# Fitting a nanobody to a TlpA family reductase

The target was a TlpA family protein disulfide reductase from Halohasta. Its binding site combined loops with neighbouring helices and carried both acidic and basic side chains.

Target sequence: MNRRRLLAGLAGVGVVGGGWAASSGWAADDGAIDDTPTAEFTVETIDAPGSSAGTLTVPGNRPMLVDFVSVGCEVCSDSMPALTEFQETRRESLRFVSLSTDPVGFSVEQSSLREWWADHDGAWPLGVDSQLSVANRLDVSSVPTAVVIDSEGQIRGRTSGRKSIEKLDSLVEPVL

Starting nanobody: EVQLVESGGGLVQAGGSLRLSCVASGITISNSAMAWYRQPPGNERDWVATITREKTYYADSVKGRFTVSRDNAKNTLYLQMNSLEPEDTATYYCWDNKADIWGQGTLVTVSS

Predicted complex (target, then binder):
Amino acid sequence: MNRRRLLAGLAGVGVVGGGWAASSGWAADDGAIDDTPTAEFTVETIDAPGSSAGTLTVPGNRPMLVDFVSVGCEVCSDSMPALTEFQETRRESLRFVSLSTDPVGFSVEQSSLREWWADHDGAWPLGVDSQLSVANRLDVSSVPTAVVIDSEGQIRGRTSGRKSIEKLDSLVEPVL
Amino acid sequence: EVQLVESGGGLVQAGGSLRLSCVASGITISNSAMAWYRQPPGNERDWVATITREKTYYADSVKGRFTVSRDNAKNTLYLQMNSLEPEDTATYYCWDNKADIWGQGTLVTVSS
């Protein structure tokens, strides 16, 4: 035990360990106006319920909700019912992608991510961000976090922590 | 050995129906999430439908026309395809989420 890093080493949850609690990053709705890059980028997707392996352009030609999750994250699991219901009601006006921050291909098997997705009723594109490059690009430092990007690539909102339909409605209002 | 074998593909006129079967061996499908994918000629593979222990999910392009089901006693996954259209022409693949294995595919051709 190199140190326990004491507390984290003994009671830590999986790889939620960006060292941060699920809500430790920045507060939700810290401002709709954001100066982050507007360039398009791609994410890698995997075969899973609602998802085909390949690449997905963010944001493409419609507003997009980008959701960041981890299989070891209890708050992520607890938030999936709200996300699933929300996705069903908004899928025609808003694109969805969830990105795992798990180290897939190293300490987490892709099959574990796919099983987690199926177990929690995920049914939209699912990708991996194992190197955290997309999370870093979108200034995401904790899971679960959802980021809304308009069709021009501007970040219009963020929310961290447990999701509810009310939080998600507030999050996407600027791009509706 | 673990294996998925699709059958039931063929040529059908637009507006027609087909039922695809996927027989699993070497695994028990009763608690697996399983899916159908399809690959149209010259295009990438697309997700079609998923069945879990409790729910079914469908791509928008097939919702209302296709029904995924399974018969645990026969260890078989089904895809009932109704109101077929030419854009449904593809090789259809069965996939088991847990084992990450694919069948060999069965070709469906929908003539206009």
């Amino acid at each position: 035990m190199n140190r326990r890093r004491l507390l984290a080493g003994l009671a830590g949850v999986g790889v939620v360990g960006g060292g941060w609690a699920a809500s430790s990053g920045w507060a939700a709705d810290d401002g709709a106006i954001d100066d982050t890059p507007t360039a398009e980028f791609t994410v890698e997707t995997i075969d899973a319920p609602g998802s085909s392996a390949g690449t997905l352009t963010v944001p493409g030609n419609r507003p997009m909700l980008v959701d960041f999750v981890s299989v070891g994250c209890e708050v992520c699991s607890d938030s999936m019912p709200a996300l699933t219901e929300f996705q069903e009601t908004r899928r025609e006006s808003l694109r969805f992608v969830s990105l795992s921050t798990d180290p897939v291909g190293f300490s987490v098997e892709q099959s574990s991510l796919r099983e987690w997705w199926a177990d929690h009723d995920g049914a939209w594109p699912l990708g991996v961000d194992s190197q955290l490059s997309v999370a870093n690009r979108l200034d995401v430092s904790s899971v679960p976090t959802a980021v809304v990007i308009d069709s021009e690539g501007q970040i219009r909102g963020r929310t961290s922590g447990r999701k509810s339909i009310e939080k998600l409605d507030s999050l996407v209002e600027p791009v509706l | 050995e673990v294996q998925l074998v699709e059958s039931g593909g063929g040529l059908v006129q637009a507006g027609g129906s087909l039922r695809l079967s996927c027989v699993a061996s070497g695994i028990t499908i009763s608690n697996s999430a399983m899916a159908w994918y399809r690959q149209p000629p010259g295009n990438e593979r697309d997700w079609v439908a998923t069945i879990t222990r409790e729910k079914t999910y469908y791509a928008d392009s097939v919702k209302g026309r296709f029904t995924v089901s399974r018969d645990n006693a026969k260890n078989t996954l089904y895809l009932q395809m109704n109101s077929l259209e030419p854009e449904d022409t593809a090789t259809y693949y069965c996939w088991d989420n847990k084992a990450d294995i694919w069948g060999q595919g069965t070709l469906v051709t929908v003539s206009s």

Residues are numbered sequentially along each chain, without an antibody numbering scheme. All structures and binding outcomes here were computed, and none was tested by experiment.

The binder's framework lay against the target loop from D47 to S52. Its CDR2 loop reached target P49, D121 and A123, while its CDR3 loop met target R114.

## The CDR2 and CDR3 contacts

Round 1 combined Y57W and D100N. Binder Y57 had hydrogen-bonded to target D121 and rested against D121 and A123, while binder D100 had formed a salt bridge with target R114. Set against the starting design, the variant was predicted to bind far worse. It could not be placed confidently on the target. The larger ring or the lost charge might have been responsible.

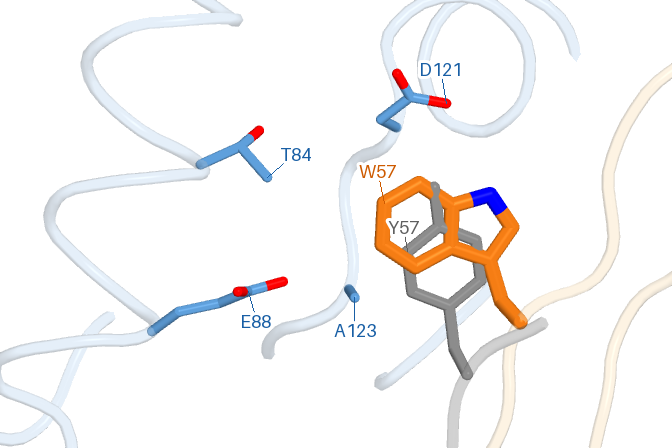
Y57W near target E88, D121 and A123, with the old side chain gray, the new one orange and target residues blue. Here and below, any dashes link polar atoms that lie close in one sampled model; some don't hold up in repeat predictions, and the text doesn't count them.

Round 2 altered the binder by N97H and D100G. Both original residues had engaged target R114, with N97 hydrogen-bonding to its backbone and side chain. The modelled grip was greatly loosened. No reliable arrangement emerged, plausibly because the edits dismantled the polar network around that arginine.

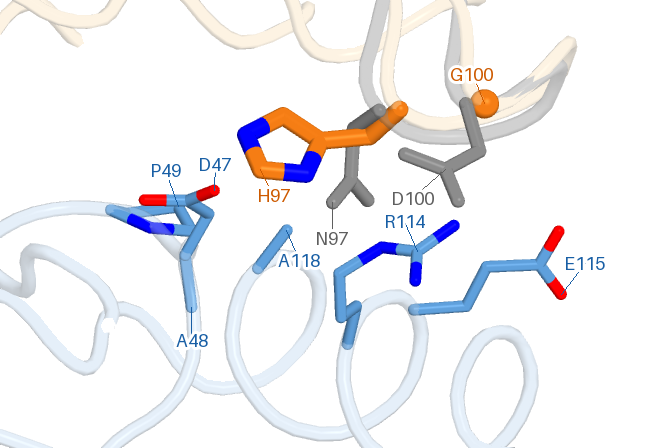
N97H and D100G laid onto the earlier pose, near target P49, R114 and E115.

Round 3 paired T50M with K55R. Binder T50 had rested on target P49, and binder K55 had formed a salt bridge with target D121. With these edits present, the hold was predicted to weaken sharply, and the binding geometry became uncertain. Arginine preserved the charge, so the greater size of either replacement was a possible cause.

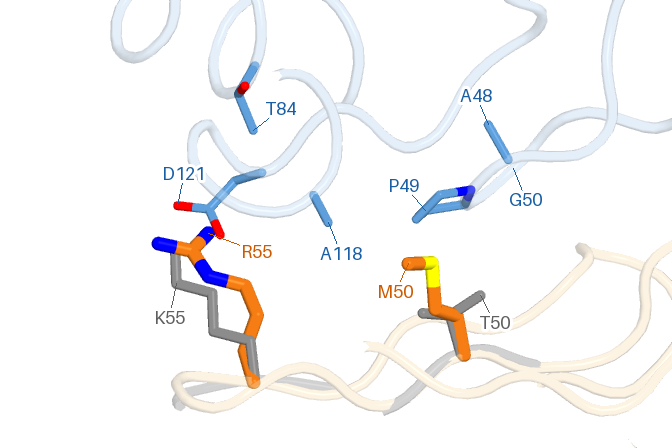
T50M and K55R laid onto the earlier pose, near target P49, A118 and D121.

Round 4 introduced Y57H and W95R. Binder Y57 had contacted target D121 and A123, and binder W95 had lain against target D47, A48 and R114. Predicted affinity was roughly maintained, so the starting design remained the current lead.

H57 kept the packing but lost the hydrogen bond. R95 formed a salt bridge with target D47 but brought positive charge close to target R114. Elsewhere, binder R45 gained a backbone hydrogen bond to target S52, and binder D100 stopped packing against R114. Gains and losses may have cancelled.

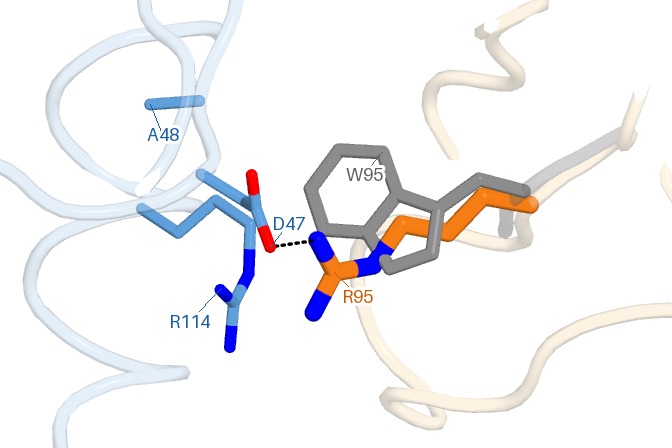
W95R beside target D47, A48 and R114.

Round 5 tried T52L and D100K. Binder T52 had only grazed target A118, whereas D100 had paired with target R114. The calculation indicated a probable, severe impairment and gave no dependable pose. A lysine facing arginine would be expected to repel it, although the bulkier leucine could also have contributed.

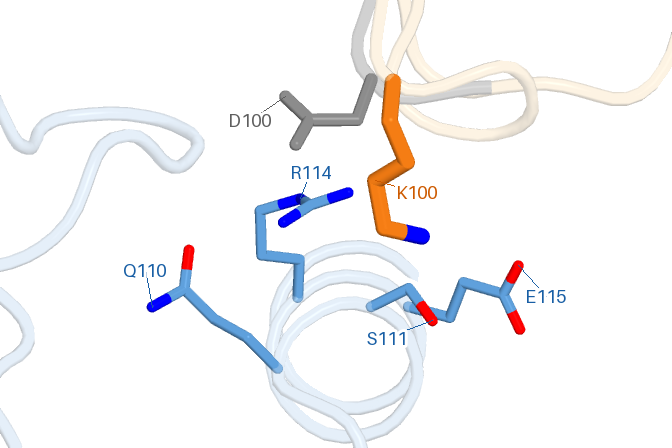
D100K laid onto the earlier pose, near target S111, R114 and E115.

Round 6 changed the same contacts with target A118 and R114 through T52A and D100Q. From the model, one would expect much weaker binding than with the current lead. New contacts could not be assigned. Neither added bulk at position 52 nor a reversed charge was needed for this loss, which cast suspicion on the missing carboxylate without isolating it.

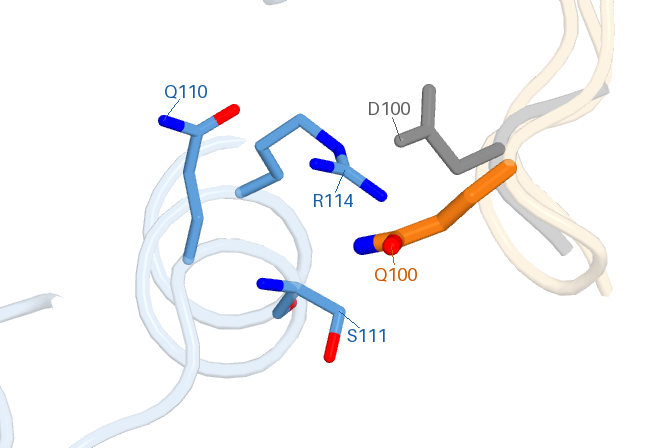
D100Q laid onto the earlier pose, near target Q110, S111 and R114.

## CDR2 and the surface around target D121

Round 7 made the single edit K55Y, replacing the lysine that had lain against target D121 and paired with its charge. Compared with the current lead, predicted binding was far inferior, and the complex had no trustworthy geometry. This suggested that a neutral aromatic ring could not replace a flexible, positive side chain beside the aspartate.

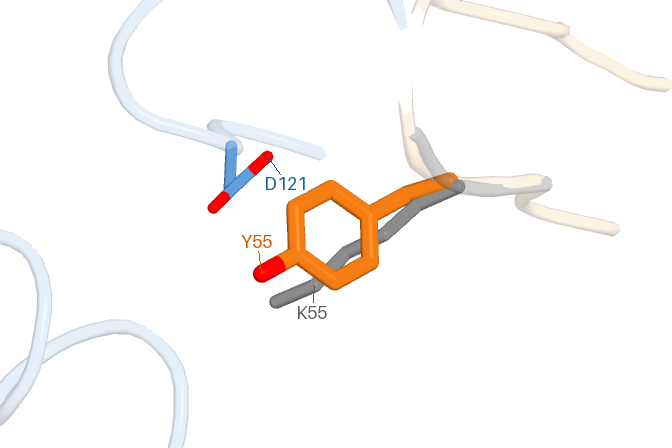
K55Y laid onto the earlier pose, beside target D121.

Round 8 applied Y57S, removing the ring that had touched target D121 and A123. The predicted grip tightened, and this variant became the current lead. S57 only brushed A123 and made no hydrogen bond to D121, but binder K55 gained a salt bridge with target E88. The tyrosine's contacts were apparently dispensable, and its removal may have let the lysine reach another acidic partner.

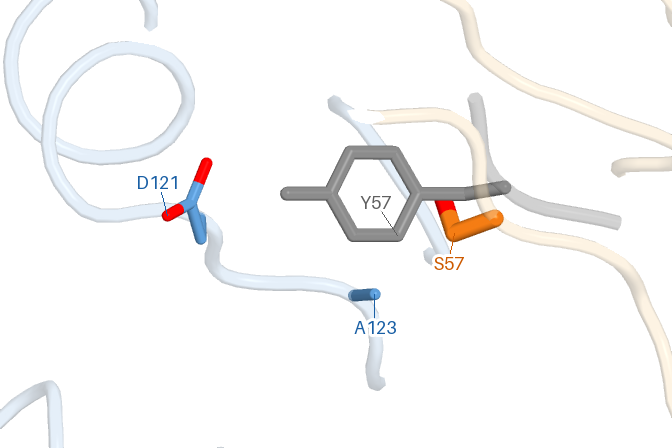
Y57S beside target D121 and A123.

Round 9 added A59S at a binder position with no persistent target contact. With serine present, the computed hold stayed about the same, and the edit was not retained. S59 made only glancing contact with target R91, probably too little to matter.

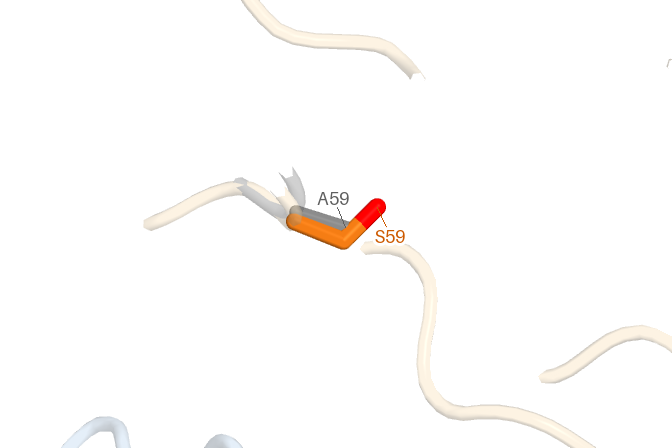
A59S, with no target residue close enough to be drawn.

Round 10 brought in T50V and T52N. Binder T50 had sat against target P49, and T52 had lightly touched target A118 and D121. Predicted affinity improved greatly, and both edits joined Y57S in the current lead.

V50 still packed against P49, while N52 hydrogen-bonded to the backbone of A118. Elsewhere, binder D46 gained a hydrogen bond to target S52, binder R53 a salt bridge with target D121, and binder W95 contact with P49. Binder K55 lost its bridge to target E88. Valine is shaped like threonine but lacks its hydroxyl, which plausibly suited the nonpolar proline ring, and asparagine offered a longer polar reach. Neither edit could be credited alone.

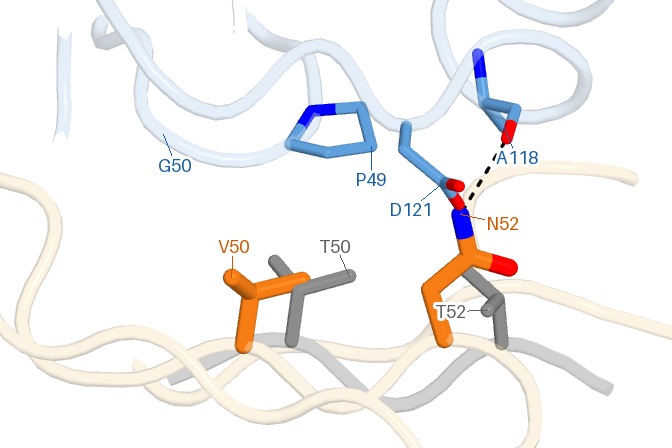
T50V and T52N beside target P49, G50, A118 and D121.

## The loops facing target R114, A118 and R91

Round 11 combined N97I and D100G. Binder N97 had packed against target P49 and R114 and hydrogen-bonded to the latter, which was also the salt bridge partner of D100. A large impairment was judged probable, and no convincing pose was found. Isoleucine's side chain cannot form hydrogen bonds and glycine has no charge, so either could have deprived R114 of a partner.

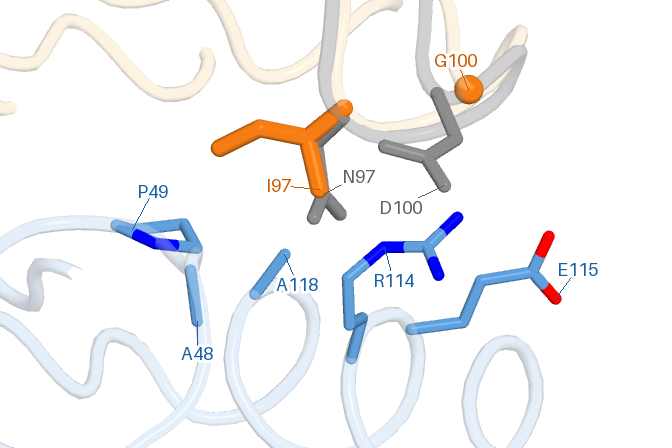
N97I and D100G laid onto the earlier pose, near target P49, R114 and A118.

Round 12 tested A33S and Y58F. Binder A33, in CDR1, had skimmed target P49 and A118, and binder Y58 had made a backbone hydrogen bond to target R91. The variant was expected to bind about as tightly as the current lead, which was kept. Both positions preserved their contacts, and binder N52 gained a hydrogen bond to target D121. The backbone bond presumably had no need of the tyrosine hydroxyl.

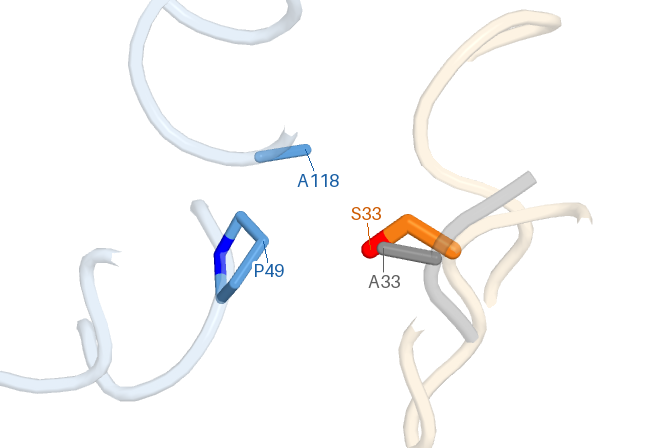
A33S beside target P49 and A118.

Round 13 coupled K55G with Y58F. In the current lead, K55 had rested against target D121 without a salt bridge, and Y58 had bonded to target R91. Set against that design, the variant showed far poorer modelled binding and no settled placement. Because Y58F had been tolerated alongside A33S, K55G was the likelier cause, perhaps through lost packing or a more flexible loop.

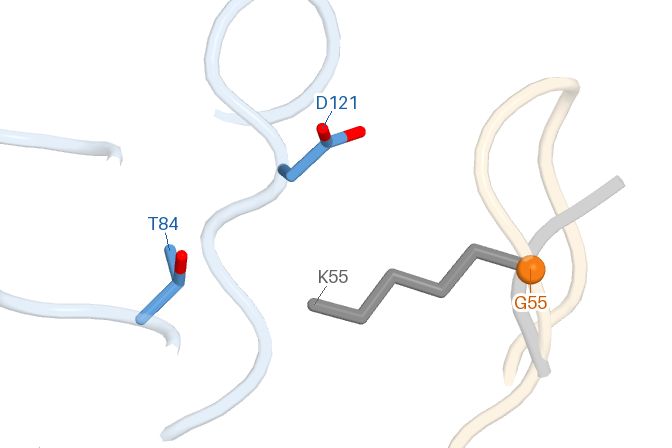
K55G laid onto the earlier pose, near target T84 and D121.

Round 14 altered the binder by N97Y and D100S, replacing the amide and carboxylate that had held target R114. The computed grip slackened greatly, leaving the new contacts undetermined. Loss of the polar network was again a plausible reason, possibly compounded by the bulk of tyrosine.

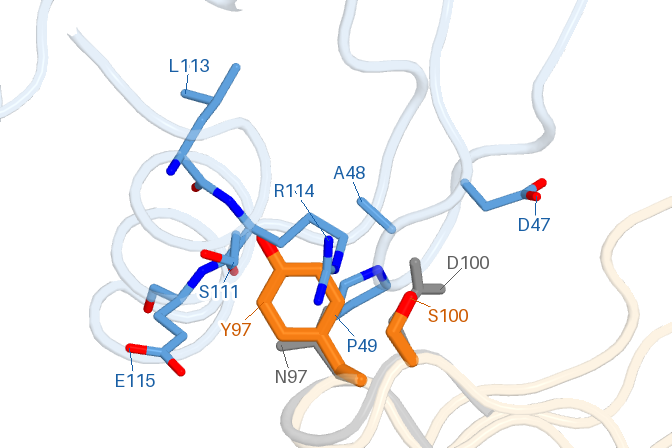
N97Y and D100S laid onto the earlier pose, near target P49, R114 and E115.

Round 15 introduced S57H and Y58T. Binder S57 had just reached target A123, and the backbone of Y58 had bonded to target R91. With both edits present, the hold was predicted to tighten, and the variant became the current lead. H57 packed against A123, while T58 kept only faint contact with R91. The added packing may have outweighed the lost bond, but the contacts did not establish which edit helped.

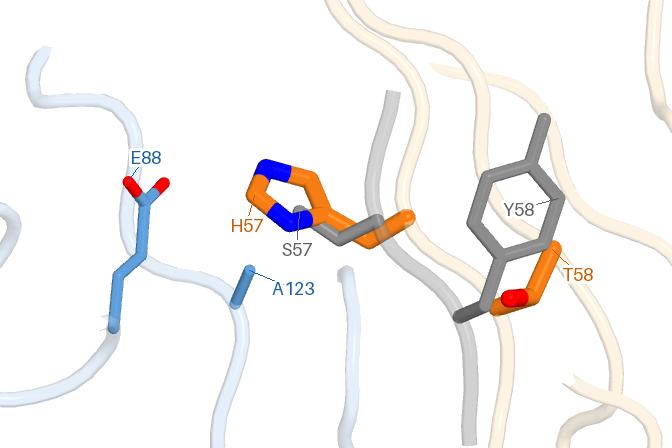
S57H and Y58T beside target E88 and A123.

## The whole interface

The best design came from round 15 and carried T50V, T52N, Y57H (by way of serine) and Y58T. Its interface was modelled with confidence, and its predicted binding was far better than that of the start.

Final nanobody: EVQLVESGGGLVQAGGSLRLSCVASGITISNSAMAWYRQPPGNERDWVAVINREKTHTADSVKGRFTVSRDNAKNTLYLQMNSLEPEDTATYYCWDNKADIWGQGTLVTVSS

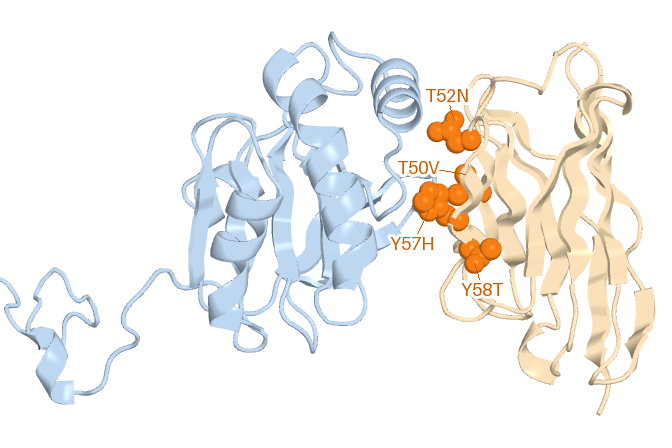
The final complex, with the target pale blue, the binder pale orange and side chains that differ from the start as orange spheres.

The predictions favored keeping an amide at binder position 97 and a carboxylate at 100 to meet target R114. Every variant lacking D100 fared far worse, although each carried a second edit. They also favored lysine at 55 beside target D121, supported by binder R53, and argued against tyrosine or glycine in its place.

Elsewhere in CDR2, the preferred combination was a compact, nonpolar V50 against target P49 and a hydrogen-bonding N52 at target A118. Histidine at 57, paired with threonine at 58, suited target A123. Serine at 33 or 59 offered no evident gain.

Binder Y37, W47, W95 and W102 supplied aromatic packing along the target's D47 to S52 loop, while binder R45 and D60 paired with target D47 and R91, respectively. Of these, only W95 was varied. Overall, the predictions favored preserving this surface and the partners of target R114 and D121 while refining the fit of CDR2.